# Designing a minibinder against a KaiB family protein

The target was a circadian clock KaiB family protein from Longimicrobium sp.

Target sequence: MHPHAPASPPDARPEVHLRLFVAGNAPNSLAALRSLRTLQEELEAGPVRVCVEVVDVAVDPAPALRDGVVVTPTLLRAEAPGVRVLGNLSDAAAVRNALKL

Starting minibinder: SEEEEEEEENENEELSLYKKEEKKLESIGSEFIKELKKKDSDPEELLKKVKKKMEKMIKKLKNKGLKDVADDVIAELKYFEALVKAKLKERKQ

Structure prediction before any mutation:
């Protein structure tokens, strides 16, 4: 007889869906990925649950075209793609301000 | 020391040049994508024109020793190439 592990309670926080567009292993794309990981850690203690999708535009450009992405890296809110920030995301305060987080 | 000050000035100059190149790329990319979306566009001709511009940027950046910035511009060109390939595939359907 094996007791079942209790289910984790659902995270009731409102979800924010972010999409990061990168271009392969370009230096600013790699830097943006590192910045994004730090941002996610900072936001985990906050009022929203942050879900991130990473899209490599050199592999699949269609989502980038649909969201009007012109340069990479770009991080945007998936539900409101006009809310976005460009670059390597190194200034966390500016990133949070631009994304209204 | 002057060596430490020189390194800080070089880092600030590189960051300023990167932001200038990012704005230039944004302008080039916006026009390219706008033209590519037109039904009567010639995607291969558009790519030829944008590639010529961006290869000049890459050459200038490499000549200035800004290899990381040049690599970012190379990656943007690959994005535009992927867009053209997708557009041509869509039109053949």
């Amino acid at each position: 007889m094996h007791p079942h592990a209790p289910a984790s309670p659902p995270d009731a926080r409102p979800e924010v869906h972010l999409r990061l567009f990168v271009a392969g292993n370009a230096p600013n794309s790699l830097a943006a990925l590192r910045s994004l990981r730090t941002l996610q850690e900072e936001l985990e203690a906050g009022p929203v649950r942050v879900c991130v999708e990473v899209v490599d535009v050199a592999v699949d450009p269609a989502p980038a075209l649909r969201d009007g992405v012109v340069v990479t890296p770009t991080l945007l809110r998936a539900e409101a793609p006009g809310v976005r920030v460009l670059g390597n995301l190194s200034d966390a305060a500016a990133v949070r301000n631009a994304l209204k987080l | 020391s002057e060596e430490e000050e020189e390194e800080e000035e070089n880092e600030n100059e590189e960051l300023s040049l990167y932001k200038k190149e990012e704005k230039k790329l944004e302008s080039i990319g916006s026009e390219f994508i706008k033209e590519l979306k037109k039904k009567d566009s010639d995607p291969e001709e558009l790519l030829k024109k944008v590639k010529k511009k961006m290869e000049k940027m890459i050459k200038k950046l490499k000549n200035k020793g800004l290899k990381d910035v040049a690599d970012d511009v190379i990656a943007e060109l690959k994005y535009f190439e992927a867009l053209v390939k997708a557009k041509l595939k869509e039109r053949k359907q």

Every structure and every effect on binding described here was computed, not measured.

## Around target Asn28 and its neighbours

The first round, G29N+D72N, was predicted to destabilize the complex severely. On binder helix 3, Asp72 had hydrogen bonded to both the backbone and side chain of target Asn28, and Asn72 kept only the backbone bond. On helix 1, Asn29 added a bond to the backbone of target Val70, which Gly29 had only grazed, but binder Ile33 lost its packing on that valine, as did binder Tyr18 on Asn28. An amide may have suited the hydrophobic valine poorly, although either substitution could have been responsible. The starting design remained the current lead.

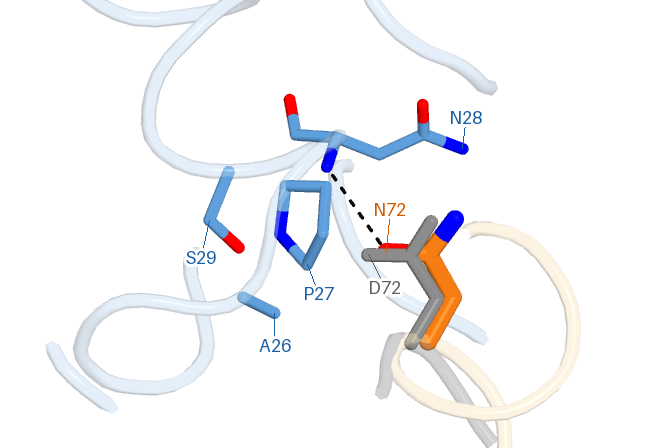
D72N beside target Ala26, Pro27, Asn28 and Ser29, with the old side chain gray, the new one orange and target residues blue. The close-ups each come from a single predicted structure, whose polar contacts are dashed; the text follows the consensus of the predictions, so the two can differ.

Y18L+D72T+A75L was also predicted to be strongly destabilizing. Binder Tyr18 and Asp72 had both hydrogen bonded to target Asn28, while binder Ala75 had rested against target Ala23. The variant could not be placed on the target with confidence, so there were no reliable new contacts to explain the loss.

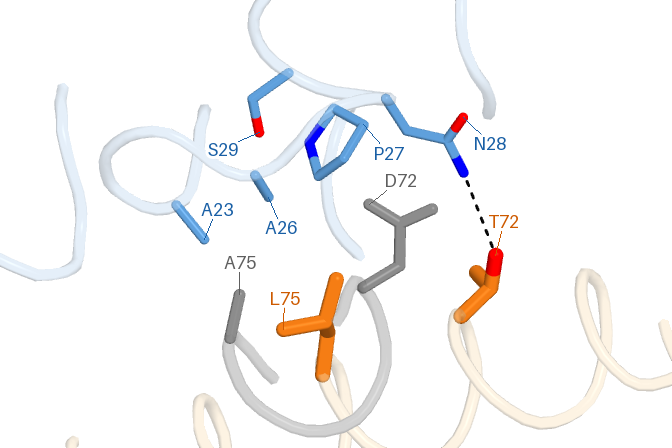
D72T+A75L with target Ala23 and Ala26 through Ser29.

With Y18I+S30A+K37Q, predicted stability was essentially unchanged, and the current lead stayed. Binder Ile18 gave up the tyrosine's hold on target Asn28 and found no lasting partner, which suggested that this hydrogen bond was dispensable. Binder Ala30 brushed target Val70 as the serine had, and Gln37 lay against target Leu65, as the lysine had, presumably through the methylene groups that both side chains offer.

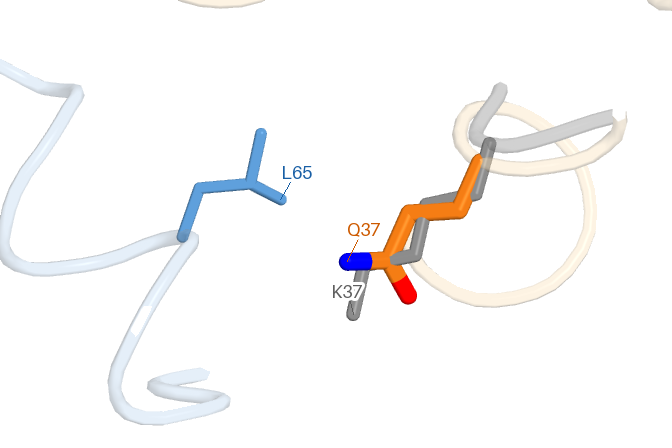
K37Q next to target Leu65.

D72N+E76D was predicted neither to stabilize nor to destabilize the complex, and was not kept. Binder Asn72 again bonded only to the backbone of target Asn28. Binder Asp76, although shorter than glutamate, preserved the bonds to the backbone and side chain of target Thr72. Because D72N was tolerated here, G29N became the likelier cause of the first round's loss.

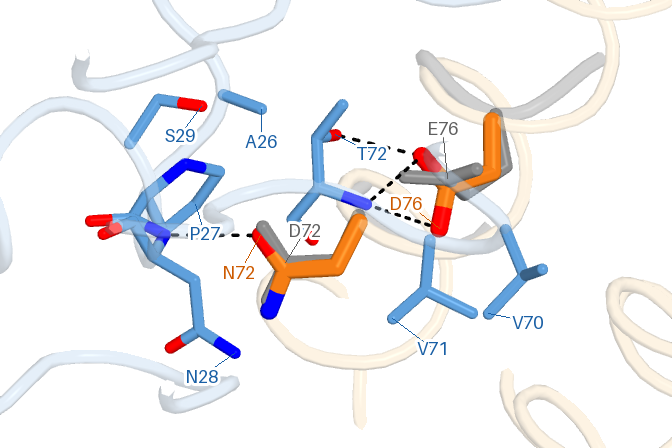
D72N+E76D with target Ala26 through Ser29 and Val70 through Thr72.

Predicted destabilization followed from Y18S+L25V+L83W. Binder Leu83 had spanned target Pro61 and Leu65, whereas Trp83 reached only Leu65, and binder Lys37 lost its contact with that leucine. The broad indole may have fitted this spot less well than a smaller aliphatic group. Binder Ser18 only skimmed target Asn28, and Val25 stayed as marginal to target Val71 as the leucine had been. No single substitution could be blamed.

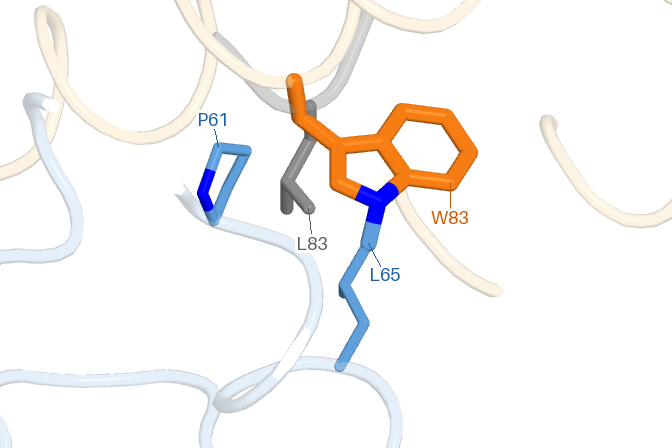
L83W with target Pro61 and Leu65.

Y18T+D72L was predicted to destabilize the complex greatly. Binder Thr18 made no persistent contact, and Leu72 lay against target Asn28 with a side chain unable to hydrogen bond. Binder Asp68 also came away from target Pro27. Losing the Tyr18 bond had been tolerated earlier, so the likely problem was covering a polar target residue while removing its remaining partner.

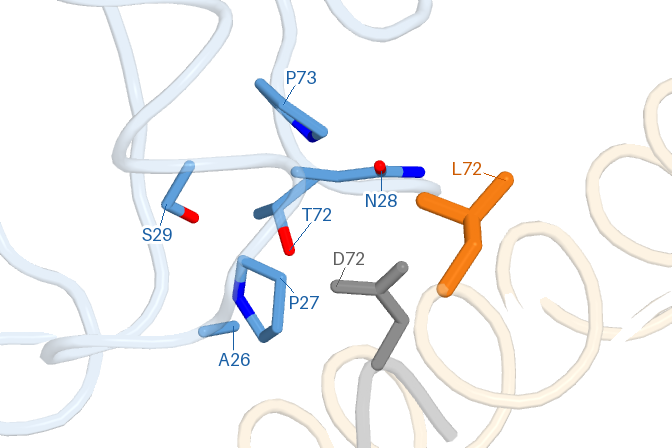
D72L among target Ala26 through Ser29, Thr72 and Pro73.

## The hydrophobic surface from target Pro61 to Val71

K37Q+D72N+A86L was predicted to stabilize the complex, and all three substitutions passed into the current lead. Binder Ala86 had scarcely reached target Pro61, but the longer leucine packed against both Pro61 and Ala62. Binder Gln37 kept the contact with target Leu65, and Asn72 kept the backbone bond to target Asn28. Those two changes had appeared in neutral rounds, so extra hydrophobic burial at position 86 was the most plausible source of the gain, though it was never tested alone.

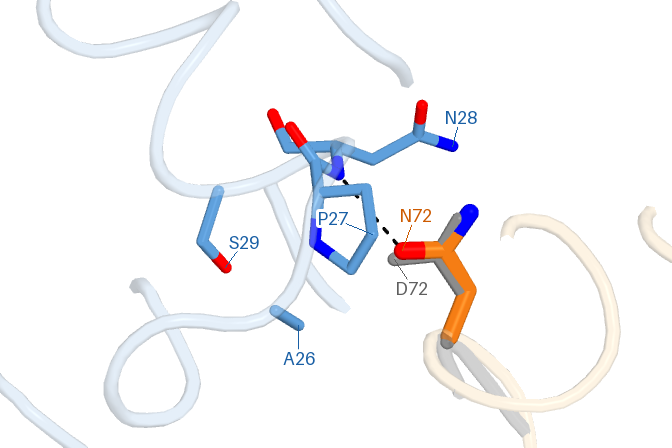
D72N with target Ala26, Pro27, Asn28 and Ser29.

Against this lead, Q37V+E76I+Y79W brought a large predicted destabilization. Binder Ile76 still touched target Val71 and Thr72 but could not make the glutamate's hydrogen bonds to Thr72. Binder Trp79 touched more of the target than Tyr79 had, while trading a bond to the backbone of target Val69 for one to that of Pro61. The short Val37 lost target Leu65. Broader packing apparently could not repay these losses, whose individual costs were unresolved.

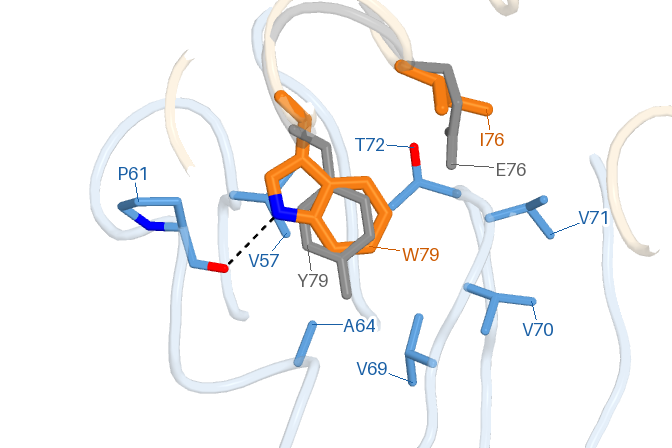
E76I+Y79W with target Val57, Pro61, Ala64 and Val69 through Thr72.

L25M+E26L+A75S left predicted stability about where it was and was set aside. Binder Glu26 had packed only against target Val71, and Leu26 extended this to target Val70 and the target's own Leu86. Binder Ser75 settled closer to target Ala23, while Met25 stayed peripheral. The added contacts did not explain the lack of a gain.

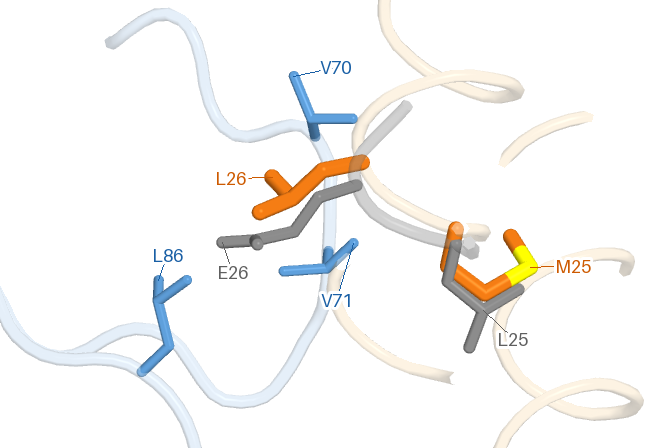
L25M+E26L near target Val70, Val71 and Leu86.

The next round, E26Y+G29M, was predicted to stabilize the complex, and both substitutions joined the current lead. Binder Tyr26 covered target Val70, Val71 and Leu86, and Met29 packed against both valines where glycine had offered no side chain. Binder Tyr18 lost its bond to target Asn28. Since Leu26 had reached the same target residues in a neutral round, the benefit may have come from the aromatic ring, from the flexible methionine filling space, or from both. Methionine also matched the valines chemically better than the earlier asparagine.

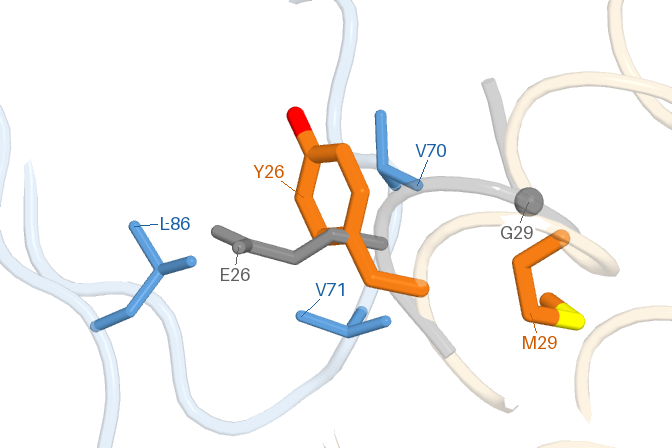
E26Y+G29M near target Val70, Val71 and Leu86.

## The margins beside target Val70 and Pro27

L17V+S30A had no appreciable effect on predicted stability and was not adopted. Neither leucine nor valine at binder position 17 engaged the target consistently, and Ala30, like Ser30, only grazed target Val70. Modest changes at positions with so little contact probably had little to alter.

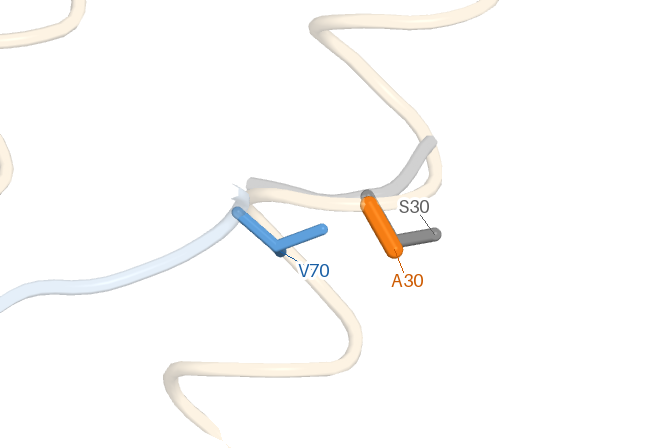
S30A beside target Val70.

D71N+N72S was likewise predicted to be neutral, leaving the current lead in place. Binder Asn71 rested on target Pro27 as the aspartate had, so a charge seemed unnecessary there. Binder Ser72 bonded to the side chain of target Asn28 instead of its backbone, and Asp68 lost contact with Pro27. One small polar partner for Asn28 could apparently stand in for another.

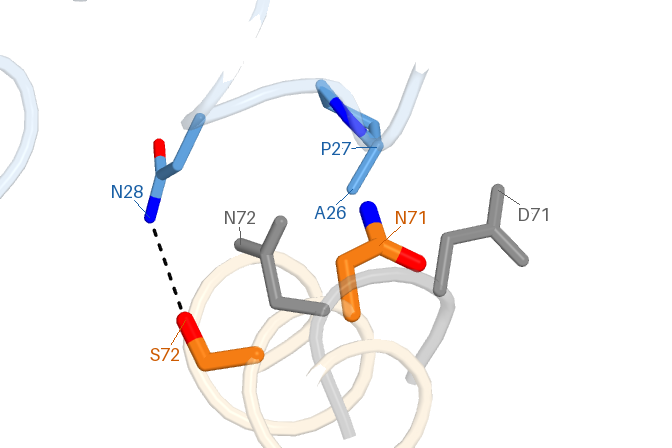
D71N+N72S with target Ala26, Pro27 and Asn28.

S30E+I33M+A82P was predicted to destabilize the complex sharply. Binder Ala82 had sat against target Ala58 and Pro61, and Pro82 held neither. The binder shifted on the target: Met33 kept the isoleucine's contact with target Val70, but Tyr26 and Met29 lost theirs, and position 30 moved from the edge of Val70 to the edge of target Leu86. Proline lacks the backbone NH that a helix uses and may have distorted helix 3, although the new charge of Glu30 could also have contributed.

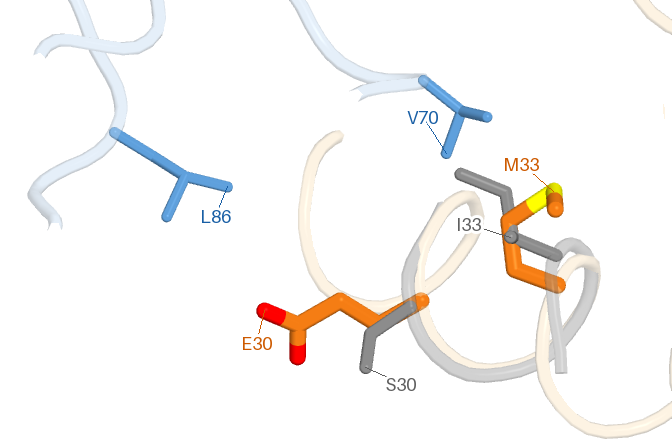
S30E+I33M near target Val70 and Leu86, with the old binder laid onto the new pose.

For S30I+I33W, the prediction was a less stable complex. Binder Ile30 now packed against target Val70, and Trp33 spread beyond that valine to target Leu65, Gly68 and Val69. Meanwhile binder Tyr26, Gln37 and Ala82 lost contact with target Val70, Leu65 and Ala58, respectively. The bulkier pair may have gained its contacts by crowding out well-placed neighbours.

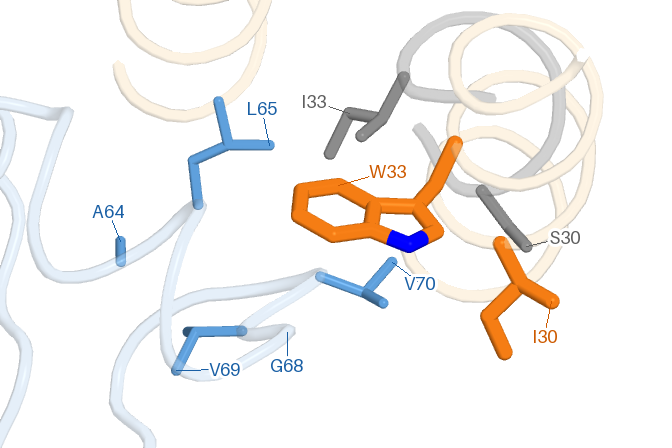
S30I+I33W with target Ala64, Leu65, Gly68, Val69 and Val70.

## Hydrogen bonds to the target loop from Val69 to Thr72

E76D+A82T made little difference to predicted stability and was not carried forward. Binder Asp76 once more preserved the bonds to target Thr72, suggesting that the carboxylate mattered more than chain length. Binder Thr82 kept the alanine's packing and added a bond to the backbone of target Val57, but Asn72 let go of target Asn28 and Asp68 of target Pro27. Gains and losses may have cancelled.

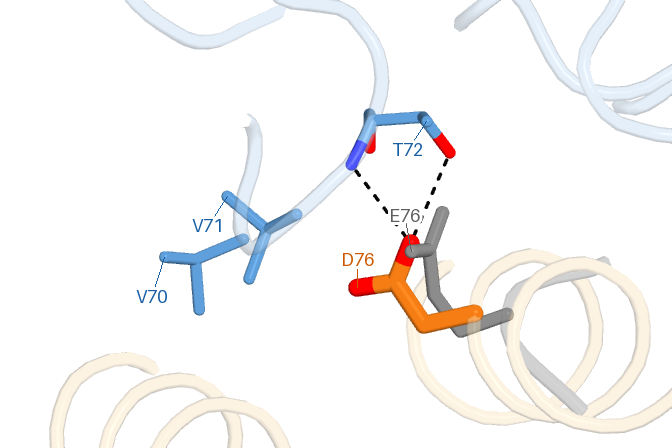
E76D beside target Val70, Val71 and Thr72.

N72V+Y79F was predicted to destabilize the complex. Binder Phe79 still packed against target Val57, Pro61 and Ala64 but lacked the hydroxyl to bond with the backbone of target Val69. Binder Val72 touched target Asn28 without bonding to it, and Met29 slipped off target Val70 and Val71. The lost hydrogen bonds were a plausible cause, though their separate contributions were unknown.

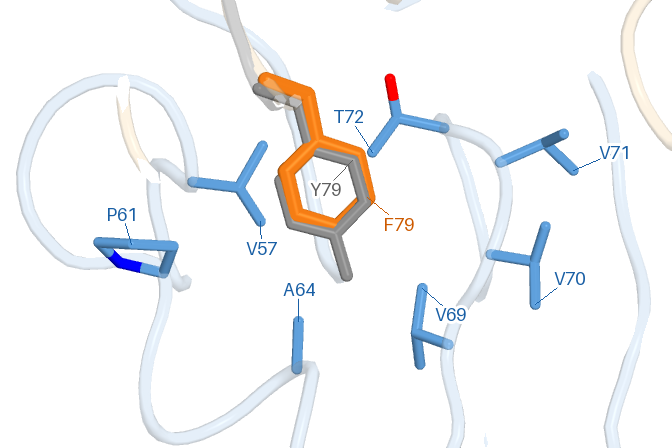
Y79F with target Val57, Pro61, Ala64 and Val69 through Thr72.

## The interface as a whole

The best design overall carried E26Y+G29M+K37Q+D72N+A86L. It was predicted to form a more stable complex than the starting design, with a confidently modelled interface.

Its sequence: SEEEEEEEENENEELSLYKKEEKKLYSIMSEFIKELQKKDSDPEELLKKVKKKMEKMIKKLKNKGLKDVADNVIAELKYFEALVKLKLKERKQ

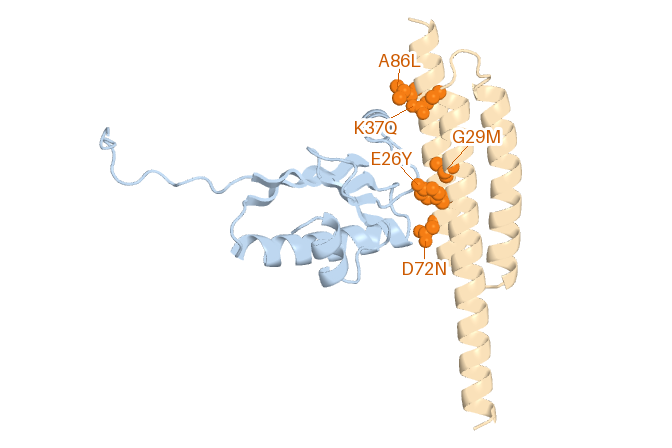
The whole final complex, with the target pale blue, the binder pale orange and side chains that differ from the start as orange spheres.

The predictions favored hydrophobic coverage of two target patches. On binder helix 1, Tyr26, Met29 and Ile33 together covered target Val70, Val71 and Leu86. On helix 3, a small residue at 82 and leucines at 83 and 86 surrounded target Pro61, while glutamine or lysine at helix 1 position 37 lay against nearby Leu65. Both stabilizing rounds included replacing a tiny residue that hardly reached the target with a larger nonpolar one.

They also favored keeping the binder's polar anchors: Asp, Asn or Ser at 72 for target Asn28, Glu or Asp at 76 for target Thr72, and Tyr at 79, which combined ring packing with a bond to the backbone of target Val69. Binder Asp68 and Asp71 lay against target Pro27, but neither the contact of the first nor the charge of the second appeared essential.

The changes to avoid, each seen only alongside other substitutions, were Leu, Val or Thr at binder position 72, Ile at 76, Phe or Trp at 79, Asn at 29, Trp at 33 or 83, and Pro within helix 3. The predictions favored added bulk where it filled free space and left the polar anchors and neighbouring packing intact.